Interviewer: The target is an archaeal RNA 2',3'-cyclic phosphodiesterase, with this sequence: MVKALIRTFIAVELDPGFGGKIRQVQERFSEFDLKFVNPEIVHITLKFLGDIKESKVPSIAAALDSIMCEPFEAKIGGLGVFPKPSNPKVLWLGAEGNFETLHNDVETVLKPFGFKEDERGFTAHATLARVKSLNKDQKNSFINILKELKNIEIGSMQVNKVLLKKSTLTPEGPIYETLHTVYLD

The starting minibinder is: QEEEEERNSERRRRFEAAFDELLEILRENPDDDDAINSVLDDEVIDLFLEFSPYWGALLAFPF

Modelled complex:
């Protein structure tokens, strides 16, 4: 049954006040065939947990309350793509701050649950759009906008909480629900 | 529990195989768009979006 397993991840939400500027950045790419992430749900993923039994949520939430990372200031900015500028598949926004420590603390407190640890490297970022298709002329235009905006500054925010989120995929995109909030202190 | 772990393990293995293949292409033949596109089909891109914290080594740089 679908409700027996839920798709979950752990994330930092961006400051809601960034929505306008994020939308302005996304609008610079509006001529291209992109699927944009709603600015209100743009986030930085710390760890993807996959499909877990709903009955495990209370114990995972309790473990997350043991995160020791202190609140920190983050600077949201910098624009990049994956995997490379001349063949972009994903447009993302950068983030500077103590995210590596926070990510490592998440890995540490969840270790007893048997989730595989990240050994491929962590880089804090927030997905803004998926690139569906670009023709040759569009690729040149896309790259020029990336160059113009690569050092864009969205803003600074205090990272003082971490969320356990449920993800439900729909034809209109993902819907997220917060299952638990951890306050850093 | 075993079913949960097996589903997650299969998705993880598929992501890791695609990650390693893509990294090899980007290191040795970064201009081979046909090879990149053959790895990054829509389903694989969904896996990369799910496992987004693991992108660090792929070095998707801003300009």
């Amino acid at each position: 049954m679908v409700k027996a397993l839920i798709r979950t991840f752990i994330a930092v939400e961006l400051d809601p006040g960034f929505g306008g500027k994020i939308r302005q950045v996304q609008e610079r790419f509006s001529e291209f065939d992109l699927k944009f992430v709603n600015p209100e749900i743009v986030h930085i993923t710390l760890k993807f947990l996959g499909d877990i039994k709903e009955s495990k949520v209370p114990s995972i939430a309790a473990a997350l309350d043991s995160i020791m990372c202190e609140p920190f200031e983050a600077k949201i900015g910098g624009l990049g793509v994956f995997p490379k500028p001349s063949n972009p598949k994903v447009l993302w926004l950068g983030a500077e701050g103590n995210f590596e420590t926070l990510h490592n603390d998440v890995e540490t407190v969840l270790k007893p649950f048997g989730f595989k640890e990240d050994e491929r490297g962590f880089t804090a970022h927030a997905t803004l759009a998926r690139v569906k298709s670009l023709n040759k002329d569009q690729k040149n235009s896309f790259i020029n906008i990336l160059k113009e905006l690569k050092n864009i500054e969205i803003g600074s925010m205090q990272v003082n909480k971490v969320l356990l989120k449920k993800s439900t995929l729909t034809p209109e995109g993902p819907i997220y629900e917060t299952l638990h909030t951890v306050y850093l202190d | 529990q075993e079913e949960e772990e097996e589903r997650n393990s299969e998705r993880r293995r598929r992501f890791e195989a695609a990650f390693d293949e893509l990294l090899e292409i980007l290191r040795e033949n970064p201009d081979d768009d046909d090879a990149i596109n053959s790895v990054l089909d829509d389903e694989v891109i969904d896996l990369f979006l799910e496992f987004s914290p693991y992108w660090g080594a792929l070095l998707a740089f801003p300009f």

Designer: All the structures and changes in binding here are computed, not measured.

Interviewer: What does E4P do to the binder?

Designer: Predicted binding is essentially unchanged, so the start remains the running best. In the first helix, E4 forms a salt bridge with target K56 and a hydrogen bond to the backbone of K53. Proline gives up both but still rests against target L5, suggesting those bonds are dispensable.

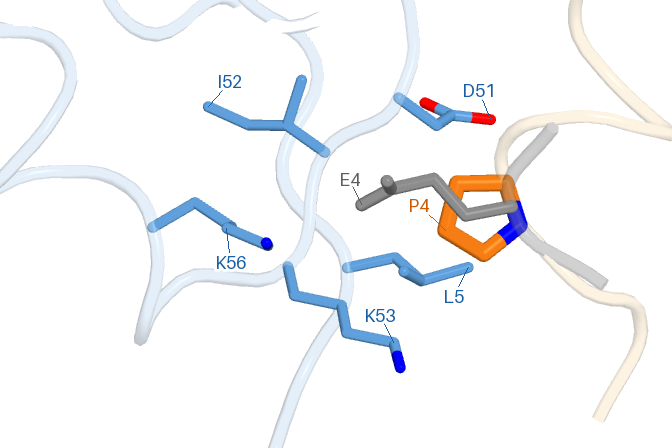
E4P beside target L5, K53 and K56, with the old side chain gray, the new one orange and target residues blue. These views use one predicted model apiece and draw its polar contacts as dashes; the text counts only contacts that most of the models share.

Interviewer: And D33Q, in the second helix?

Designer: It is expected to hurt badly. D33 lies against target N87 and hydrogen-bonds to it. Glutamine is longer and uncharged, which may spoil that fit, but the mutant has no reliable placement to inspect.

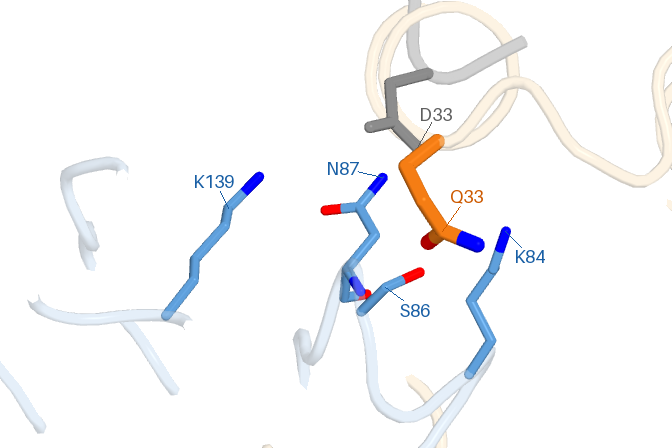
D33Q overlaid on the earlier pose, near target K84, N87 and K139.

Interviewer: How does L26Y fare?

Designer: Predicted binding holds about level, and we keep leucine. L26, in the first helix, only grazes target P83 and K84. Tyrosine packs against P83 and hydrogen-bonds to its backbone, but binder F63 loses target L146 and K150, so gains and losses may cancel.

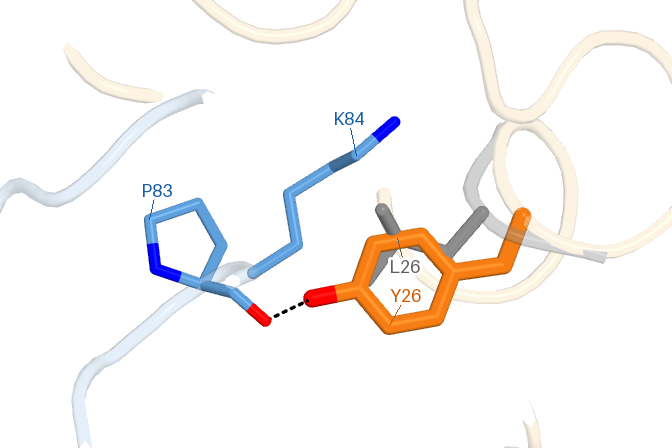
L26Y beside target P83 and K84.

Interviewer: What about L40G/E50D?

Designer: The modelled interface deteriorates sharply. Loop residue L40 packs against target F82, P83 and K89, while E50, in the third helix, pairs with target R7. Glycine removes a hydrophobic side chain and aspartate shortens an acid, but with the pose uncertain, I can't divide the blame.

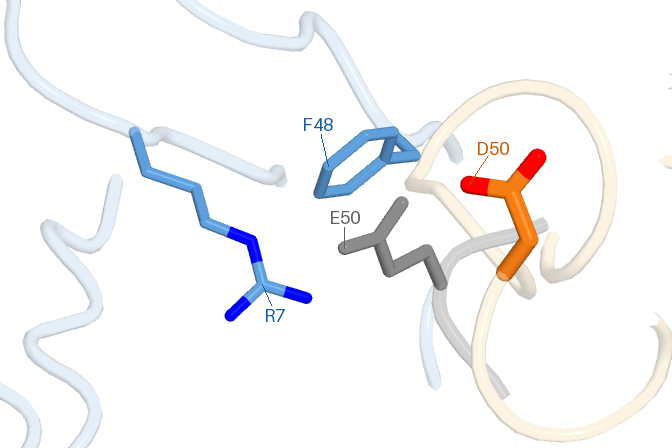
E50D overlaid on the earlier pose, with target R7 and F48.

Interviewer: And P30A/D46N?

Designer: Predicted binding is greatly reduced, and no convincing complex emerges. The backbone of loop residue P30 hydrogen-bonds to target K84, and D46, in the third helix, forms a salt bridge with target R130. Alanine may loosen the loop and asparagine lacks the charge, so either could matter.

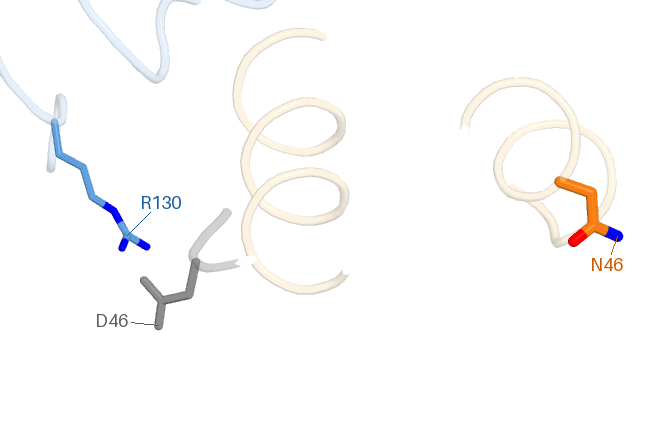
D46N overlaid on the earlier pose, with target R130.

Interviewer: What happens with the neighbouring pair L49E/E50N?

Designer: The modelled interaction gets much weaker. Binder L49 packs against target V90, a hydrophobic partner poorly suited to glutamate, and asparagine cannot replace the salt bridge from E50 to target R7. Both explanations are inferences, since the mutant's position is unresolved.

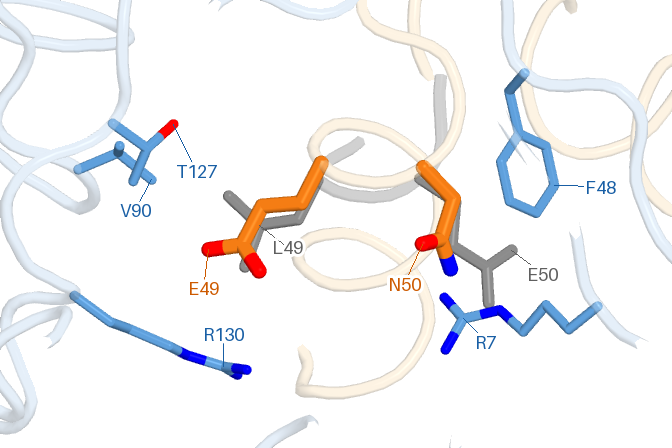
L49E/E50N overlaid on the earlier pose, with target R7, F48 and V90.

Interviewer: How about L26F/E50R?

Designer: This pair is expected to hurt. Phenylalanine packs against target P83 and K84, and arginine keeps contact with target F48. However, a positive charge now sits near target R7, where there was a salt bridge. Repulsion is a plausible cause, though the mutations aren't tested separately.

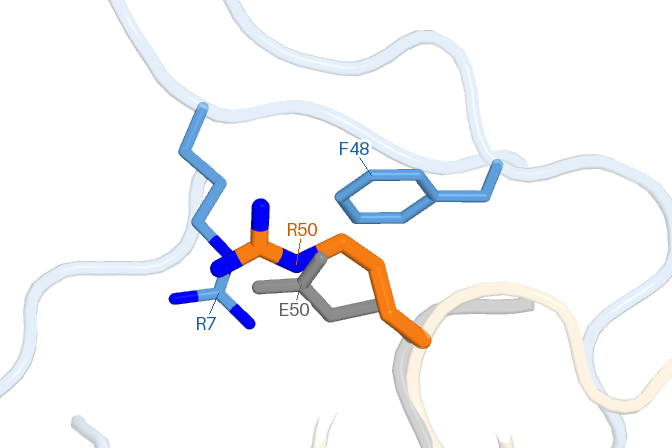
E50R beside target R7 and F48.

Interviewer: And N37L/L40F?

Designer: Predicted binding is reduced by a wide margin. N37, in the second helix, hydrogen-bonds to target N87 and K89, which leucine's side chain cannot do. Phenylalanine may also crowd the space L40 fills beside target F82. The model offers no dependable pose to check either idea.

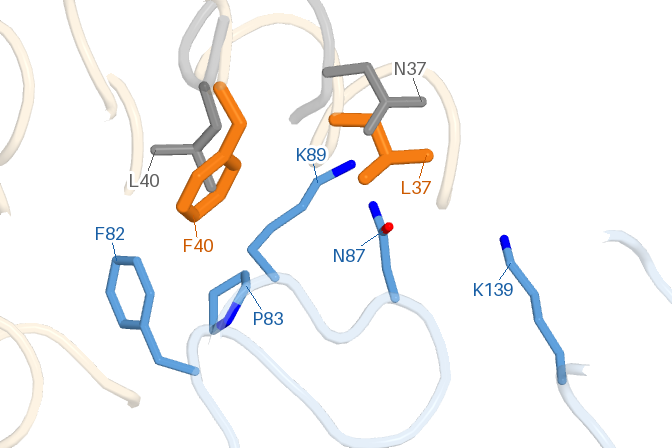
N37L/L40F overlaid on the earlier pose, with target F82, P83, N87 and K89.

Interviewer: What does R12L do?

Designer: The modelled interaction is about as strong as before, and the start stays the running best. Leucine preserves this first-helix position's packing against target K116 but loses the hydrogen bond to the backbone of E117. That bond apparently adds little.

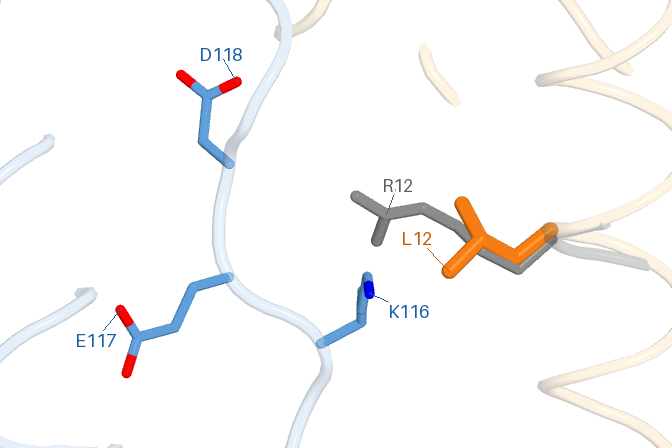
R12L beside target K116, E117 and D118.

Interviewer: What about D33S?

Designer: The modelled interface deteriorates severely, leaving no trustworthy pose. Serine is shorter than aspartate and may not reach target N87. Since glutamine also fares poorly, this position seems to need aspartate's length, its negative charge, or both.

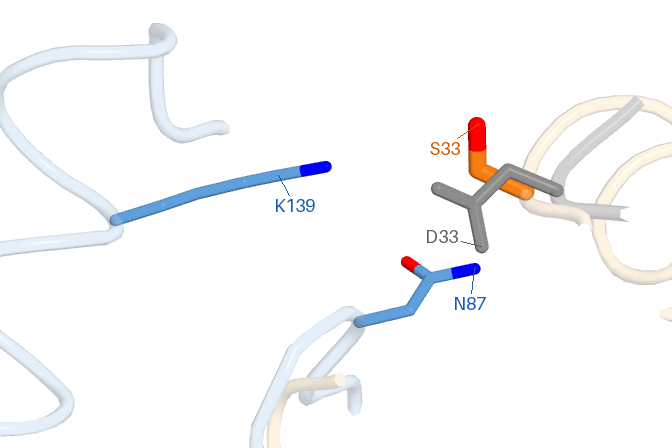
D33S overlaid on the earlier pose, with target N87 and K139.

Interviewer: And D42E/P62G?

Designer: Together they are expected to hurt a great deal. D42, in the third helix, holds target R130 through a salt bridge and a backbone hydrogen bond, while P62, in the fourth, rests on target W92. A longer acid or a looser backbone could disturb these, but the placement is too uncertain to tell.

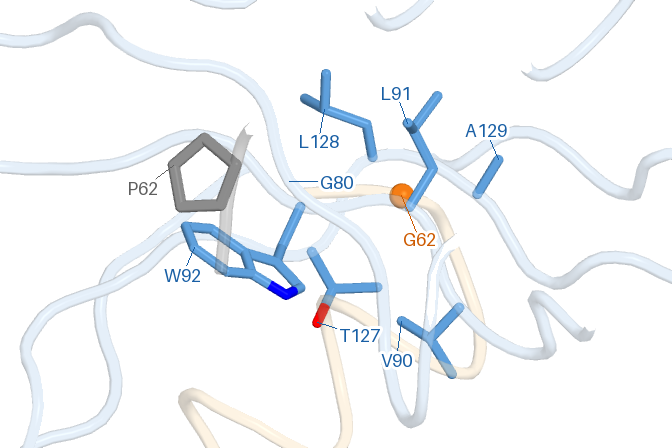
P62G overlaid on the earlier pose, near target V90 and W92.

Interviewer: What comes of E50D/F63M?

Designer: Predicted binding is improved, making this the running best. Aspartate keeps the contacts with target R7 and F48, and binder P53 gains a backbone hydrogen bond with target T123. Yet terminal F63 packed against target P85, I143 and L146, and methionine finds no steady partner, so the contacts don't readily explain the gain. E50D's tolerance here does cast suspicion on L40G in the earlier pair.

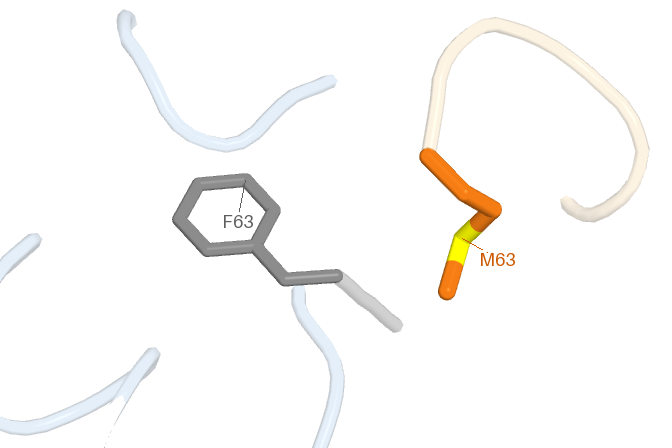
F63M with the old binder overlaid on the new pose, and no target residue close enough to draw.

Interviewer: Building on that design, what does E16Q do?

Designer: The modelled interaction gets far weaker, and the binder has no well-defined position. E16, in the first helix, forms a salt bridge with target R120. Glutamine has a similar shape without the charge, so that pairing probably matters, despite the acidic target D118 nearby.

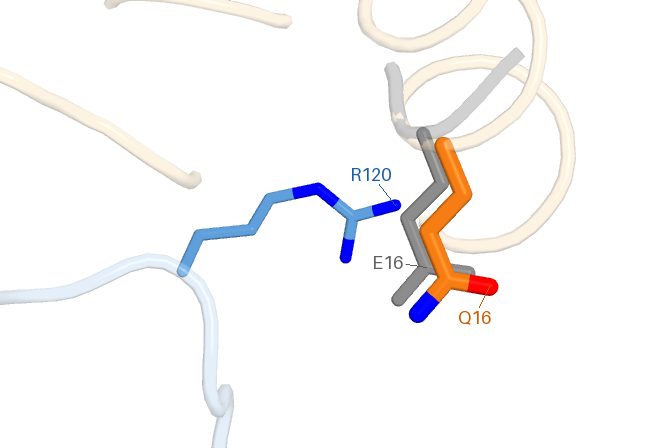
E16Q overlaid on the earlier pose, with target R120.

Interviewer: And F19A, on the same helix?

Designer: It is expected to help, and joins the running best. F19 packs against target R120, which alanine merely brushes. Binder E16 gains a backbone hydrogen bond to R120, while P53 loses its bond to target T123. Removing the ring may let the arginine settle more favorably.

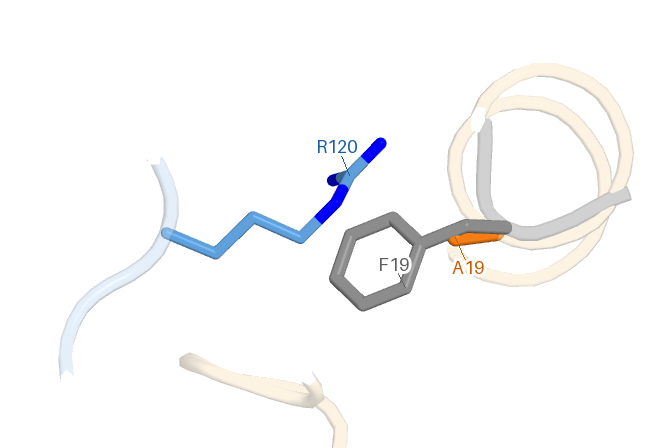
F19A beside target R120.

Interviewer: How does W55Q fare?

Designer: Predicted binding is sharply reduced. From its loop, W55 packs against target F82, V90 and H125. Glutamine loses all of that, and binder R12 loses its hydrogen bonds to the target backbone. A smaller polar side chain apparently cannot cover this largely hydrophobic patch.

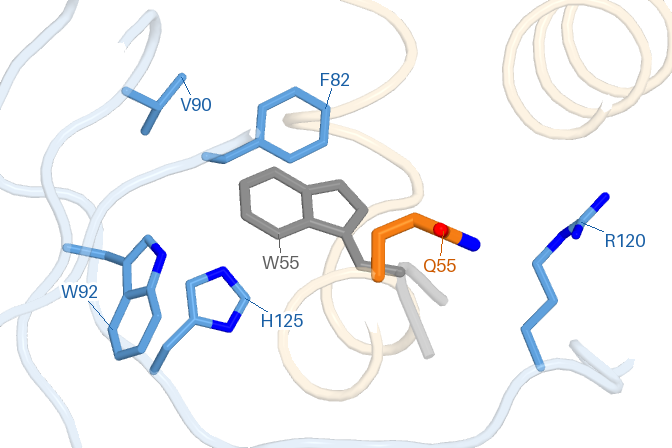
W55Q with target F82, V90, W92, R120 and H125.

Interviewer: What about A57E, in the fourth helix?

Designer: The modelled interface improves, so we carry it forward. Both alanine and glutamate only skim target R120, and no new contact explains the result. Longer-range attraction to that arginine is a possibility.

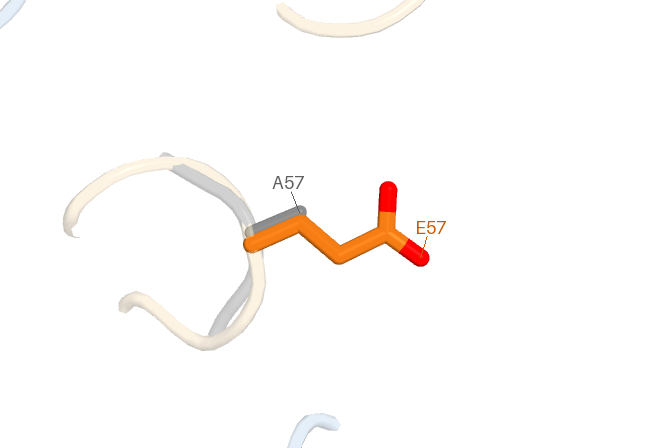
A57E, with no target residue close enough to draw.

Interviewer: And Q1F/F15Y?

Designer: The modelled interaction gets considerably weaker. At the binder's tip, Q1 grazes target K53, whereas phenylalanine has no lasting contact. In the first helix, tyrosine stays at the fringe of target R120, as F15 does. These small changes don't account for so large a drop.

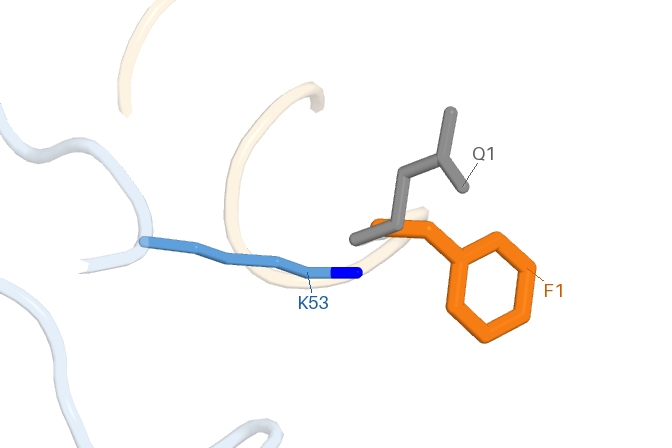
Q1F beside target K53.

Interviewer: What does F51Y/P62G do?

Designer: Predicted binding is improved, and both mutations are kept. Tyrosine, in the third helix, retains the packing against target F48. P62 by now only brushes target P85, while glycine makes a backbone hydrogen bond with target V81, and binder W55 and M63 gain contact with target W92. Flexibility may help the tail settle, though neither mutation can take sole credit, and P62G fared poorly alongside D42E.

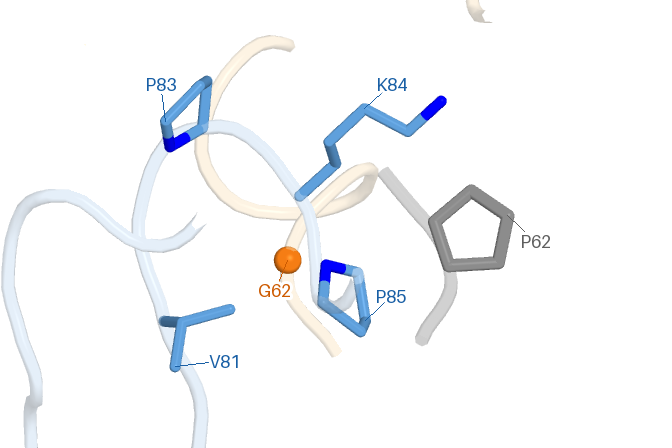
P62G with the old binder overlaid on the new pose, near target V81, P83, K84 and P85.

Interviewer: Which design is best overall?

Designer: The one carrying F19A/E50D/F51Y/A57E/P62G/F63M. Its predicted binding is much improved over the start, with a confidently modelled interface. Its sequence is: QEEEEERNSERRRRFEAAADELLEILRENPDDDDAINSVLDDEVIDLFLDYSPYWGELLAFGM

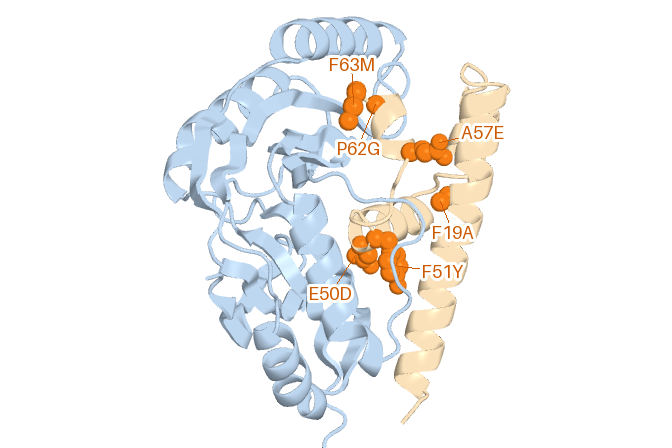
The final complex, with the target pale blue, the binder pale orange and the changed side chains as orange spheres.

Interviewer: So what does this target want from a binder?

Designer: The predictions favor a hydrophobic centre bordered by acids. Binder W55 covers target F82, W92 and H125, with L40 on F82 and L49 on V90. Among the acids, binder E16 pairs with target R120, D42 and D46 with target R130, and D50 with target R7. Binder D33 and N37 supply hydrogen bonds to target N87.

The clearest support, from single mutations, is for keeping the aromatic W55 and the acidic E16 and D33, and for a small residue at 19 and glutamate at 57. Paired mutations more tentatively favor glycine at 62 and argue against a positive charge at 50, neutralizing D46, lengthening D42, or replacing N37, L40 and L49. Positions 4, 12 and 26 look more forgiving. Above all, the predictions favor avoiding changes that strip hydrophobic cover from the centre or negative charge from beside the target's arginines.